# Reading an antibody interface on a halobacterial protein, one change at a time

An aspartate in one of the target's helices gives this site its character: it is negatively charged, exposed to the antibody, and has more acidic residues close by. Around that charged patch lie oily leucine, valine and proline side chains, so a binder has to satisfy two kinds of chemistry at once.

The target is a halobacterial output domain-containing protein from Halopelagius, and the sequence shown may be only one domain of it. The binder is an antibody Fv, with a heavy chain (HC) and a light chain (LC). The structures and binding effects are all computed, judged by a model's view of the interface and not measured in a lab.

Target sequence: MNSPNENSNYRPSVAVVEHVAEHLDSDPLALKPLSNAIDPDVLDTFAETGSVAPDSELRFSYLGCDVVVFGDGRVQLSQADDAGDSSDRDE

Starting antibody, HC then LC: VH: EVQLVESGGGLVQPGGSLRLSCAASGYTISDNYMNWVRQAPGKGLEWVGDITPNTGRANYNQNFKDRFTISRDKSKNTAYLQMNSLRAEDTAVYYCARGGDSNSPYYALDYWGQGTLVTVSS VL: DIQMTQSPSSLSASVGDRVTITCRASESITRGKLKFLNWFQQKPGKAPKLLIYSASYLQSGVPSRFSGSGSGTDFTLTISSLQPEDFATYYCHQSLITPFAFGQGTKVEIK

Predicted complex (target, then binder):
């Protein structure tokens, strides 16, 4: 069992917006609403202590990012874009 | 015009119970977080807890979790704070304050009621 | 829990003065570009009023003499030219991690 997430009071819905905004180098206050992709309350409820196992995953797409939210509230952006993106390096 | 009106405050004895109401108008209460904040006489502001949009899940400051319950009734567009096992230190003005909606959970408390006074005294 | 400490606890100033109030969080309340720091004004006998959200965004209807700045743990509210109606107590507030918390307040008195 994983250690308790010290961010258990940190809302995953807010964390998703922050991670995606940083990935897109965009203003989080100007992003299209998360609710267009997923109900933010569903995310926060999923990650609420005792709802699911800490390593359970909820996956969805938001603004071209593949998002993973874990049962303990961790948020990751997956690198599962279309065909390899090694061509994105600056030349 | 968003308005929030608290009611239900009054004098209560230690160990007693009291239910506060926060009637909202100008918006649908379940679209936003609703917060309860208290202020003891001459003191600062203390967050009591909130209730989420849509699902109505409550979150509490641990100092109150076992004694206070936050709920809402969407048909009356009203939020509630049920306070049990009241103590002298619970004497305060209690405010309700609107938080962000589902799209903007980082919004601060943009509208406040006038507050309702709870006095816990023998 | 995140503790919020304001400085000073009180101050006296004249109309027209520039006033600065600081707020320190016990840990960072910034996540990327999101800053979970808000400022409120409270006049005696009244409910608090939101002035600034996300550290630096001015709430609608708030005079432009109010401004906010900061990131991480250190934040500042500035009143560029104090007016008689600015006599009030000012609170900072963090909205990142529950329990959300307010600073102890800064009372601004007009000389």
């Amino acid at each position: 069992m994983n250690s308790p997430n010290e961010n258990s009071n940190y809302r995953p819905s807010v964390a998703v917006v922050e991670h995606v905004a940083e990935h897109l180098d965009s203003d989080p206050l100007a992003l299209k609403p998360l609710s267009n992709a997923i109900d933010p309350d569903v995310l926060d409820t999923f990650a609420e202590t005792g709802s699911v196992a800490p390593d359970s995953e909820l996956r969805f797409s938001y603004l071209g990012c593949d998002v993973v939210v874990f049962g303990d509230g961790r948020v990751q952006l997956s690198q599962a874009d279309d065909a390899g993106d090694s061509s994105d390096r600056d030349e | 015009e968003v308005q929030l009106v608290e009611s239900g405050g009054g004098l209560v004895q230690p160990g007693g119970s009291l239910r506060l109401s926060c009637a909202a108008s100008g918006y649908t209460i379940s679209d936003n977080y609703m917060n309860w904040v208290r202020q003891a006489p001459g003191k600062g502001l203390e967050w009591v807890g909130d209730i989420t949009p849509n699902t109505g899940r409550a979150n509490y400051n641990q100092n109150f979790k076992d004694r206070f319950t936050i709920s809402r009734d969407k048909s009356k567009n009203t939020a509630y704070l049920q306070m049990n096992s009241l103590r002298a230190e619970d004497t305060a003005v209690y405010y309700c304050a609107r938080g962000g909606d589902s799209n903007s959970p980082y919004y601060a408390l943009d509208y406040w009621g006038q507050g309702t006074l709870v006095t816990v005294s023998s | 829990d995140i503790q919020m400490t304001q400085s000073p606890s009180s101050l006296s100033a004249s109309v027209g003065d520039r006033v600065t109030i600081t707020c320190r969080a016990s840990e960072s309340i910034t996540r990327g570009k999101l800053k979970f720091l808000n400022w409120f004004q409270q006049k005696p006998g009244k409910a608090p009023k939101l002035l600034i959200y996300s550290a630096s965004y001015l709430q609608s209807g708030v005079p432009s003499r109010f401004s906010g700045s900061g990131s991480g743990t250190d934040f500042t509210l500035t009143i560029s030219s104090l007016q008689p109606e600015d006599f009030a107590t000012y609170y900072c507030h963090q909205s990142l991690i529950t329990p959300f918390a307010f600073g102890q307040g800064t009372k601004v008195e007009i000389k």

Residues are numbered sequentially along each chain. The central aspartate is target D41. In the starting model, the backbone of HC T55 hydrogen-bonds to it, while HC R57 forms a salt bridge with target E48. Across the site, LC K33 pairs with target D25, and HC Y106 and LC Y57 rest against target L29. This starting antibody is the first reference; a mutant replaces it only if its predicted binding is better.

1. Problem: Suppose HC Y106D and LC L34A were present. HC Y106, in CDR-H3, covers target L29; LC L34, in CDR-L1, sits against target E18 and P28. Would this mutant become a poorer predicted binder of the target? Solution: Yes, a poorer one, so the reference stays. The model gives no trustworthy placement for the mutant, so there are no new contacts to read. Both changes remove oily surface, which may contribute, but the two effects can't be separated.

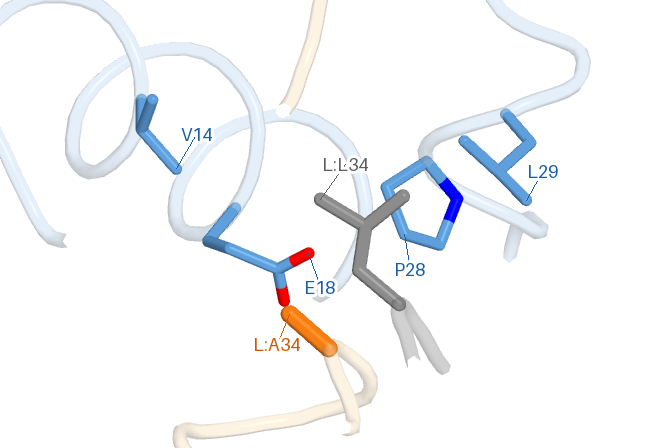
LC L34A near target V14, E18, P28 and L29, with the old side chain in gray, the new one in orange and the target in blue. In every panel, a dashed line is a polar contact in that particular model; only those that persist from model to model count as bonds in the text.

2. Problem: Is the HC P105S and LC Y57N variant predicted to strengthen or weaken binding to the target? HC P105, in CDR-H3, touches target V14 and uses its backbone to hydrogen-bond to target R11. LC Y57, in CDR-L2, lies against target L29. Solution: Predicted to weaken it, by a large margin; the reference is kept. Again the modelled pose is too uncertain to interpret. Polar side chains replacing nonpolar contact surface are a plausible cause, though neither change is tested alone.

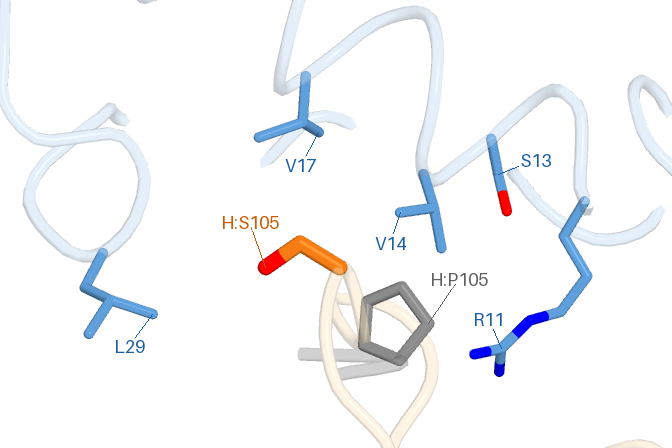
HC P105S laid onto the earlier design's pose, near target R11, S13, V14, V17 and L29.

3. Problem: LC R31 in CDR-L1 and LC L96 in CDR-L3 both contact target Y10, so if I introduce LC R31L and LC L96D, does predicted binding go down? Solution: Yes, it drops, and the reference is unchanged. The pose shifts: LC L31 now meets target A15 and E18, while LC D96 has no lasting contact. HC T52, HC P105 and the LC K33 backbone gain contacts, but the LC G32 backbone loses its hydrogen bond to target E18. Losing both partners of target Y10 probably outweighs those gains.

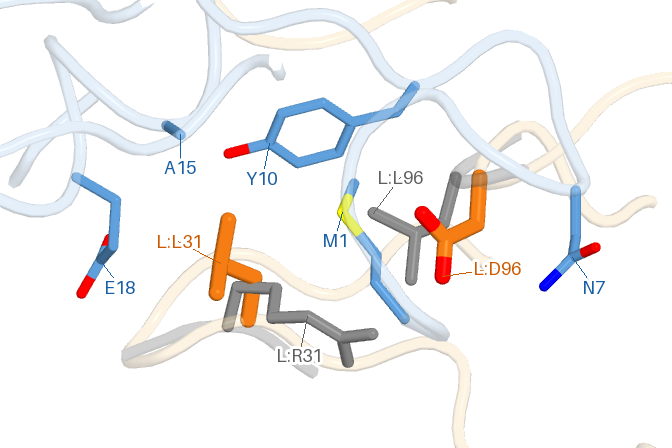
LC R31L and LC L96D near target M1, N7, Y10, A15 and E18.

4. Problem: Suppose HC Y106D and LC L96F were present, replacing the tyrosine over target L29 and the leucine against target Y10. Would this mutant become a poorer predicted binder of the target? Solution: Yes, a poorer one, and it is not adopted. HC D106 only grazes target R11, and LC F96 only grazes target N9. HC P105 also loses target V14, though LC Y57 gains a hydrogen bond to target D27. A charged aspartate is likely a poor substitute for an aromatic ring beside leucine, but the phenylalanine may share the blame.

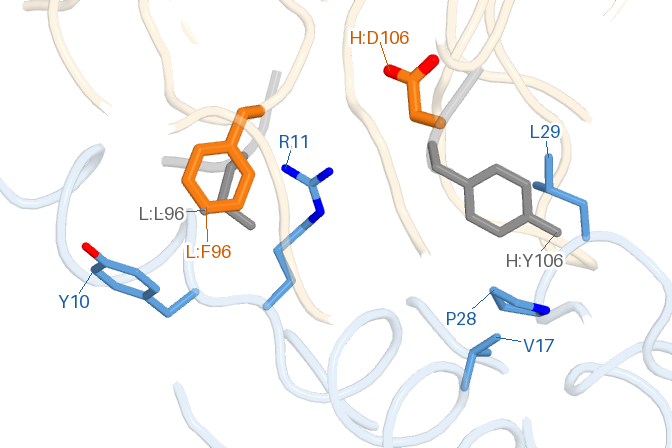
HC Y106D and LC L96F near target Y10, R11, V17, P28 and L29.

5. Problem: Is the LC G32D and LC L34N variant predicted to strengthen or weaken binding to the target? Both sit in CDR-L1. The backbone of G32 hydrogen-bonds to target E18, and L34 rests on target E18 and P28. Solution: Predicted to weaken it, and severely; the reference remains. No reliable pose emerges. One likely factor is repulsion, since D32 puts a negative charge near the negative target E18, but the contribution of L34N is unknown.

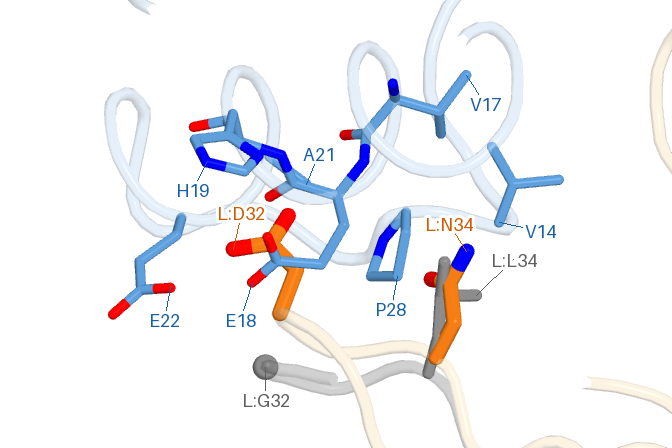
LC G32D and LC L34N laid onto the earlier design's pose, near target V14, V17, E18, H19, A21, E22 and P28.

6. Problem: LC R31 lies against target Y10, so if I introduce LC R31V alone, does predicted binding go down? Solution: Yes, it drops, and arginine stays in the reference. The mutant's pose is not dependable, so the contacts can't show why. Valine is shorter and uncharged, and it may simply cover less of the target's tyrosine.

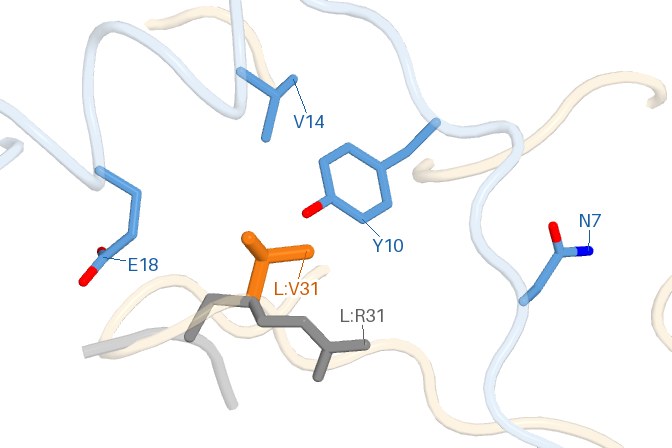
LC R31V near target N7, Y10, V14 and E18.

7. Problem: HC N54, in CDR-H2, makes only glancing contact with target D39 and D41. Suppose HC N54S were present. Would this mutant become a poorer predicted binder of the target? Solution: No, a better one, so S54 joins the reference. The new side chain hydrogen-bonds to target D39 and D41, and its backbone also bonds to D41. HC T55 gains target V42, while HC P105 loses V14 and the LC G32 backbone loses E18. A small hydroxyl group probably suits this pair of aspartates.

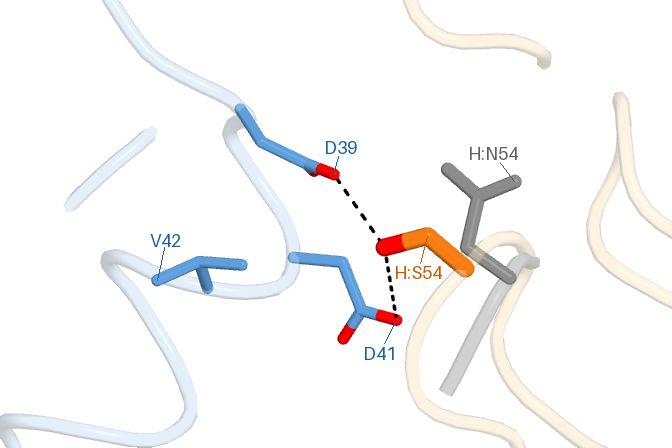
HC N54S near target D39, D41 and V42.

8. Problem: Is the HC S54R variant predicted to strengthen or weaken binding to the target? In the reference, S54 hydrogen-bonds to target D39 and D41. Solution: Predicted to weaken it; serine stays. R54 does form a salt bridge with target D39, but the hydrogen bonds to D41 disappear, as do the HC T55 contact with V42 and the LC T98 backbone bond to N9. The added charge pairing seems not to repay those losses.

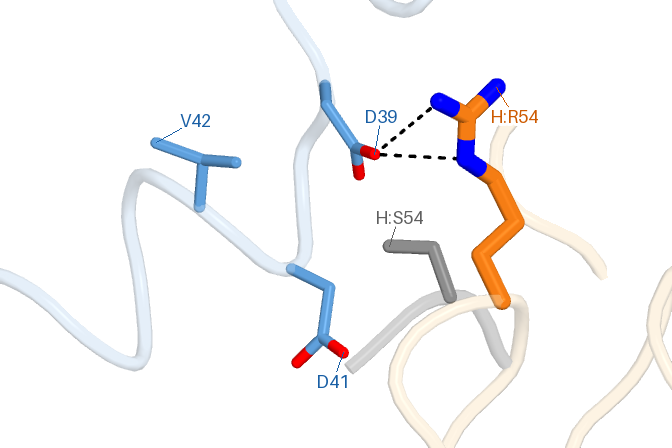
HC S54R near target D39, D41 and V42.

9. Problem: HC T52, in CDR-H2, hydrogen-bonds to target D41 and rests against it, while LC Y57 covers target L29. So if I introduce HC T52S and LC Y57N, does predicted binding go down? Solution: Yes, it drops a long way, and neither change is kept. S52 retains the hydrogen bond but not the packing, and N57 finds no stable partner. HC R57 also loses its salt bridge with D41 and its hydrogen bond to T45. The lost nonpolar surface likely matters, though the pair can't be divided.

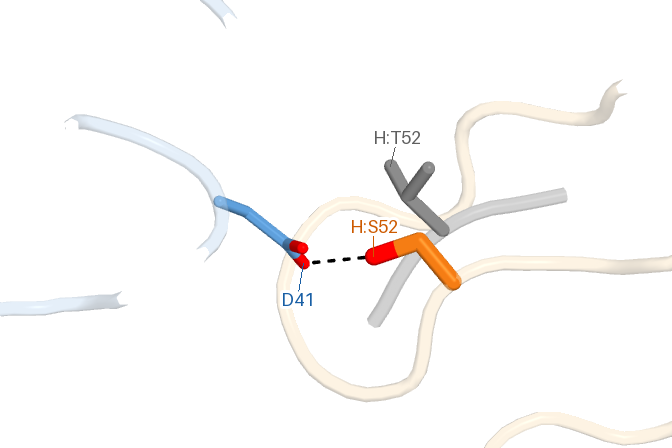
HC T52S near target D41.

10. Problem: Suppose HC N103S and LC G32A were present. HC N103, in CDR-H3, rests on target P33 and hydrogen-bonds to S35; LC G32 only brushes target E18. Would this mutant become a poorer predicted binder of the target? Solution: Yes, a much poorer one, so the reference holds. S103 keeps P33 but loses S35, perhaps because serine is shorter. A32 actually gains contact with E18, including a backbone hydrogen bond, while HC S54 gives up its hydrogen bond to D41. These mixed contacts only partly explain so large a fall.

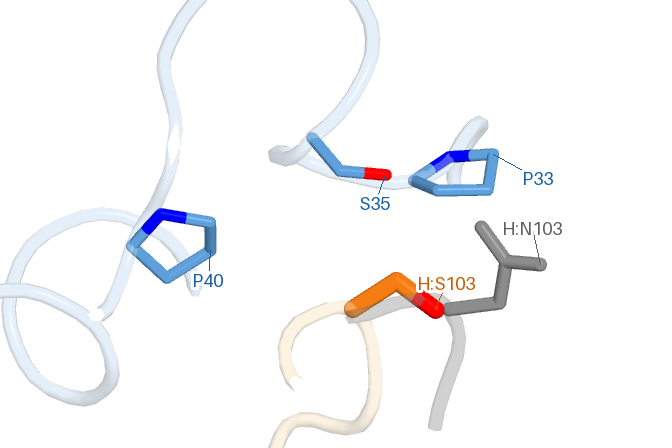
HC N103S near target P33, S35 and P40.

11. Problem: Is the LC K33R and LC T98L variant predicted to strengthen or weaken binding to the target? K33, in CDR-L1, now touches only target P28. T98, in CDR-L3, contacts target N9 and hydrogen-bonds to it through both side chain and backbone. Solution: Predicted to strengthen it, so both changes enter the reference. R33 forms a salt bridge with target D25, hydrogen-bonds to the S26 backbone and still covers P28. L98 has no lasting contact. Arginine's charge pairing is the likelier source of the gain, but the two changes were not tested apart.

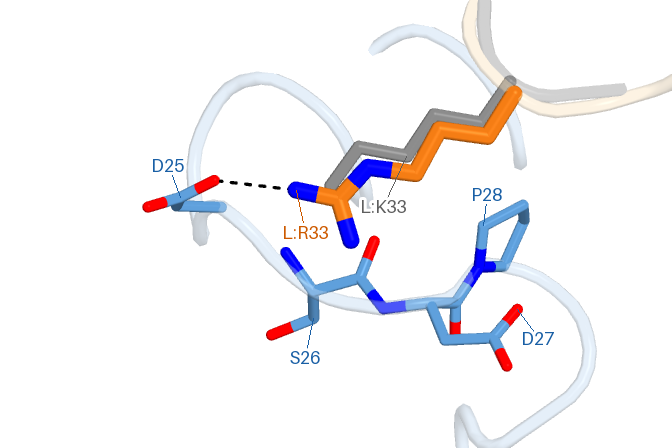
LC K33R near target D25, S26, D27 and P28.

12. Problem: HC T55, in CDR-H2, hydrogen-bonds to target D41 and T45 and also rests against D41 and V42. LC S54, in CDR-L2, just brushes target L29. So if I introduce HC T55S and LC S54G, does predicted binding go down? Solution: Yes, it drops sharply, and the reference is unaltered. S55 keeps its D41 contacts but loses T45 and V42, and G54 has no stable contact. Serine lacks threonine's methyl group, which may explain the loss of V42, but G54 could contribute too.

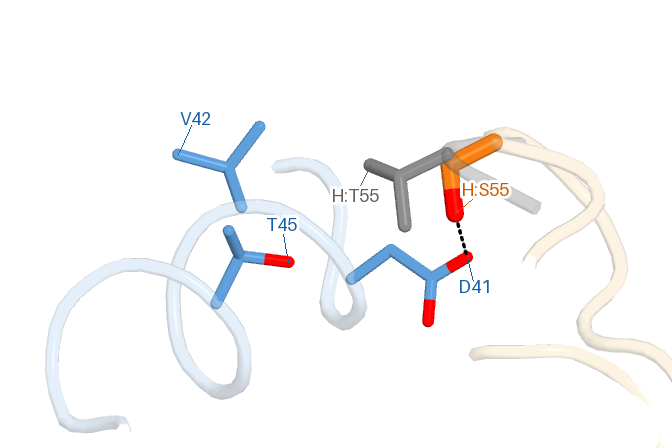
HC T55S near target D41, V42 and T45.

13. Problem: Suppose HC P105V and HC Y106V were present. In the reference, P105 touches target V17 and L29, and Y106 rests on L29. Would this mutant become a poorer predicted binder of the target? Solution: No, a better one, and both valines are carried forward. V105 covers V14 and V17 and regains a backbone hydrogen bond to R11, V106 stays on L29, and LC L34 reaches L29 too. HC S102 loses P40, and LC R33 loses the S26 backbone. Two compact, oily side chains appear to suit this nonpolar surface, though only as a tested pair.

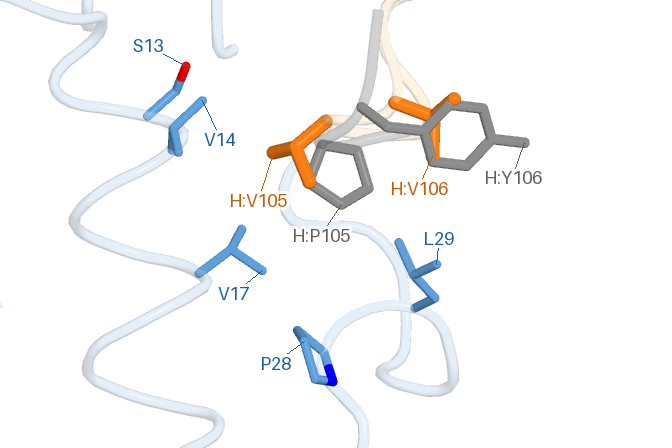
HC P105V and HC Y106V near target S13, V14, V17, P28 and L29.

14. Problem: Is the HC Y33E and LC R31K variant predicted to strengthen or weaken binding to the target? HC Y33, in CDR-H1, lightly touches target R11 and D44; LC R31 lies against Y10. Solution: Predicted to weaken it, by a wide margin, so the reference stays. E33 has no lasting contact, whereas K31 still covers Y10. HC V106 loses L29, but HC Y107, LC R33 and LC Y57 all gain contacts. The contacts don't clearly account for the size of the drop.

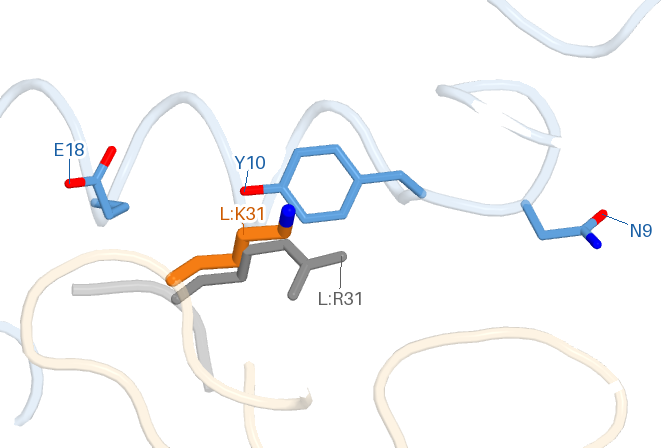
LC R31K near target N9, Y10 and E18.

15. Problem: HC R57, in CDR-H2, forms salt bridges with target D41 and E48 and hydrogen-bonds to T45, while HC Y33 lightly touches R11 and D44. So if I introduce HC Y33F and HC R57K, does predicted binding go down? Solution: Yes, it drops heavily, and both original residues remain. K57 makes no steady contact despite carrying the same charge. F33 rests on R11 and HC S102 gains several contacts, but HC T52 and T55 lose hydrogen bonds to D41. The lost arginine anchor is a likely cause, with Y33F an open question.

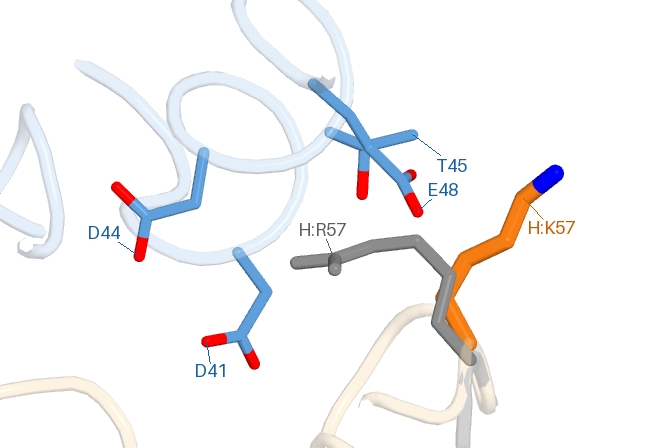
HC R57K near target D41, D44, T45 and E48.

16. Problem: Suppose LC L96Y were present, replacing the leucine that rests on target Y10. Would this mutant become a poorer predicted binder of the target? Solution: Yes, a poorer one, and leucine is retained. Y96 merely skims N9 and Y10. HC Y33 and LC R31 gain contacts, but HC T52 and P53 no longer rest on D41. The bulkier, more polar tyrosine may fit less well here.

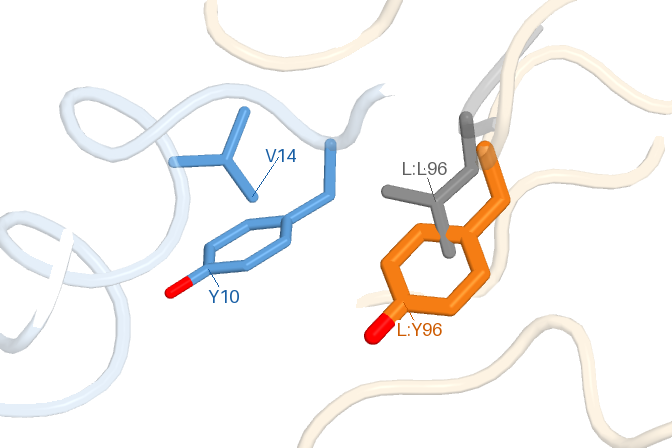
LC L96Y near target Y10 and V14.

The overall best design therefore carries HC N54S, P105V and Y106V with LC K33R and T98L. It is predicted to bind far better than the starting antibody, with a confidently modelled interface.

Final antibody, HC then LC: VH: EVQLVESGGGLVQPGGSLRLSCAASGYTISDNYMNWVRQAPGKGLEWVGDITPSTGRANYNQNFKDRFTISRDKSKNTAYLQMNSLRAEDTAVYYCARGGDSNSVVYALDYWGQGTLVTVSS VL: DIQMTQSPSSLSASVGDRVTITCRASESITRGRLKFLNWFQQKPGKAPKLLIYSASYLQSGVPSRFSGSGSGTDFTLTISSLQPEDFATYYCHQSLILPFAFGQGTKVEIK

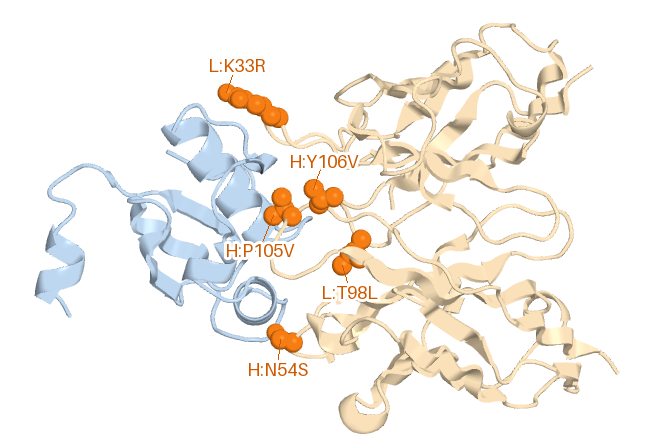
The whole final complex, with the target in pale blue, the binder in pale orange and the side chains that differ from the start as orange spheres.

What does this target want from a binder? Around target D41, the predictions favor a polar CDR-H2: small serine at HC 54, threonine at 52 and 55, and arginine at 57 to pair with D41 and E48. Arginine at HC 54 is disfavored even though it finds an acidic partner. The evidence for 52, 55 and 57 comes from paired changes, so it is less certain.

Against target V14, V17 and L29, the predictions favor compact nonpolar side chains at HC 105 and 106, with valine at both the best combination tried. Aspartate at 106 falls short in both of its pairings, and serine at 105 in its only one. LC Y57 and L34 also look worth keeping beside L29 and P28, though their replacements were always tested with another change.

On the light chain, arginine at 33 can reach target D25, and arginine at 31 suits Y10 better than valine. Leucine at 96 is preferred to tyrosine, and aspartate and phenylalanine also did poorly there in pairs. Glycine at 32 and HC N103, which hydrogen-bonds to target S35, are best left alone until each is tested singly. The role of leucine at LC 98 remains unexplained. Overall, the predictions favor matching charge and hydrogen bonds to the acidic patch, keeping oily side chains over the oily one, and not assuming that a new salt bridge will pay for the contacts it displaces.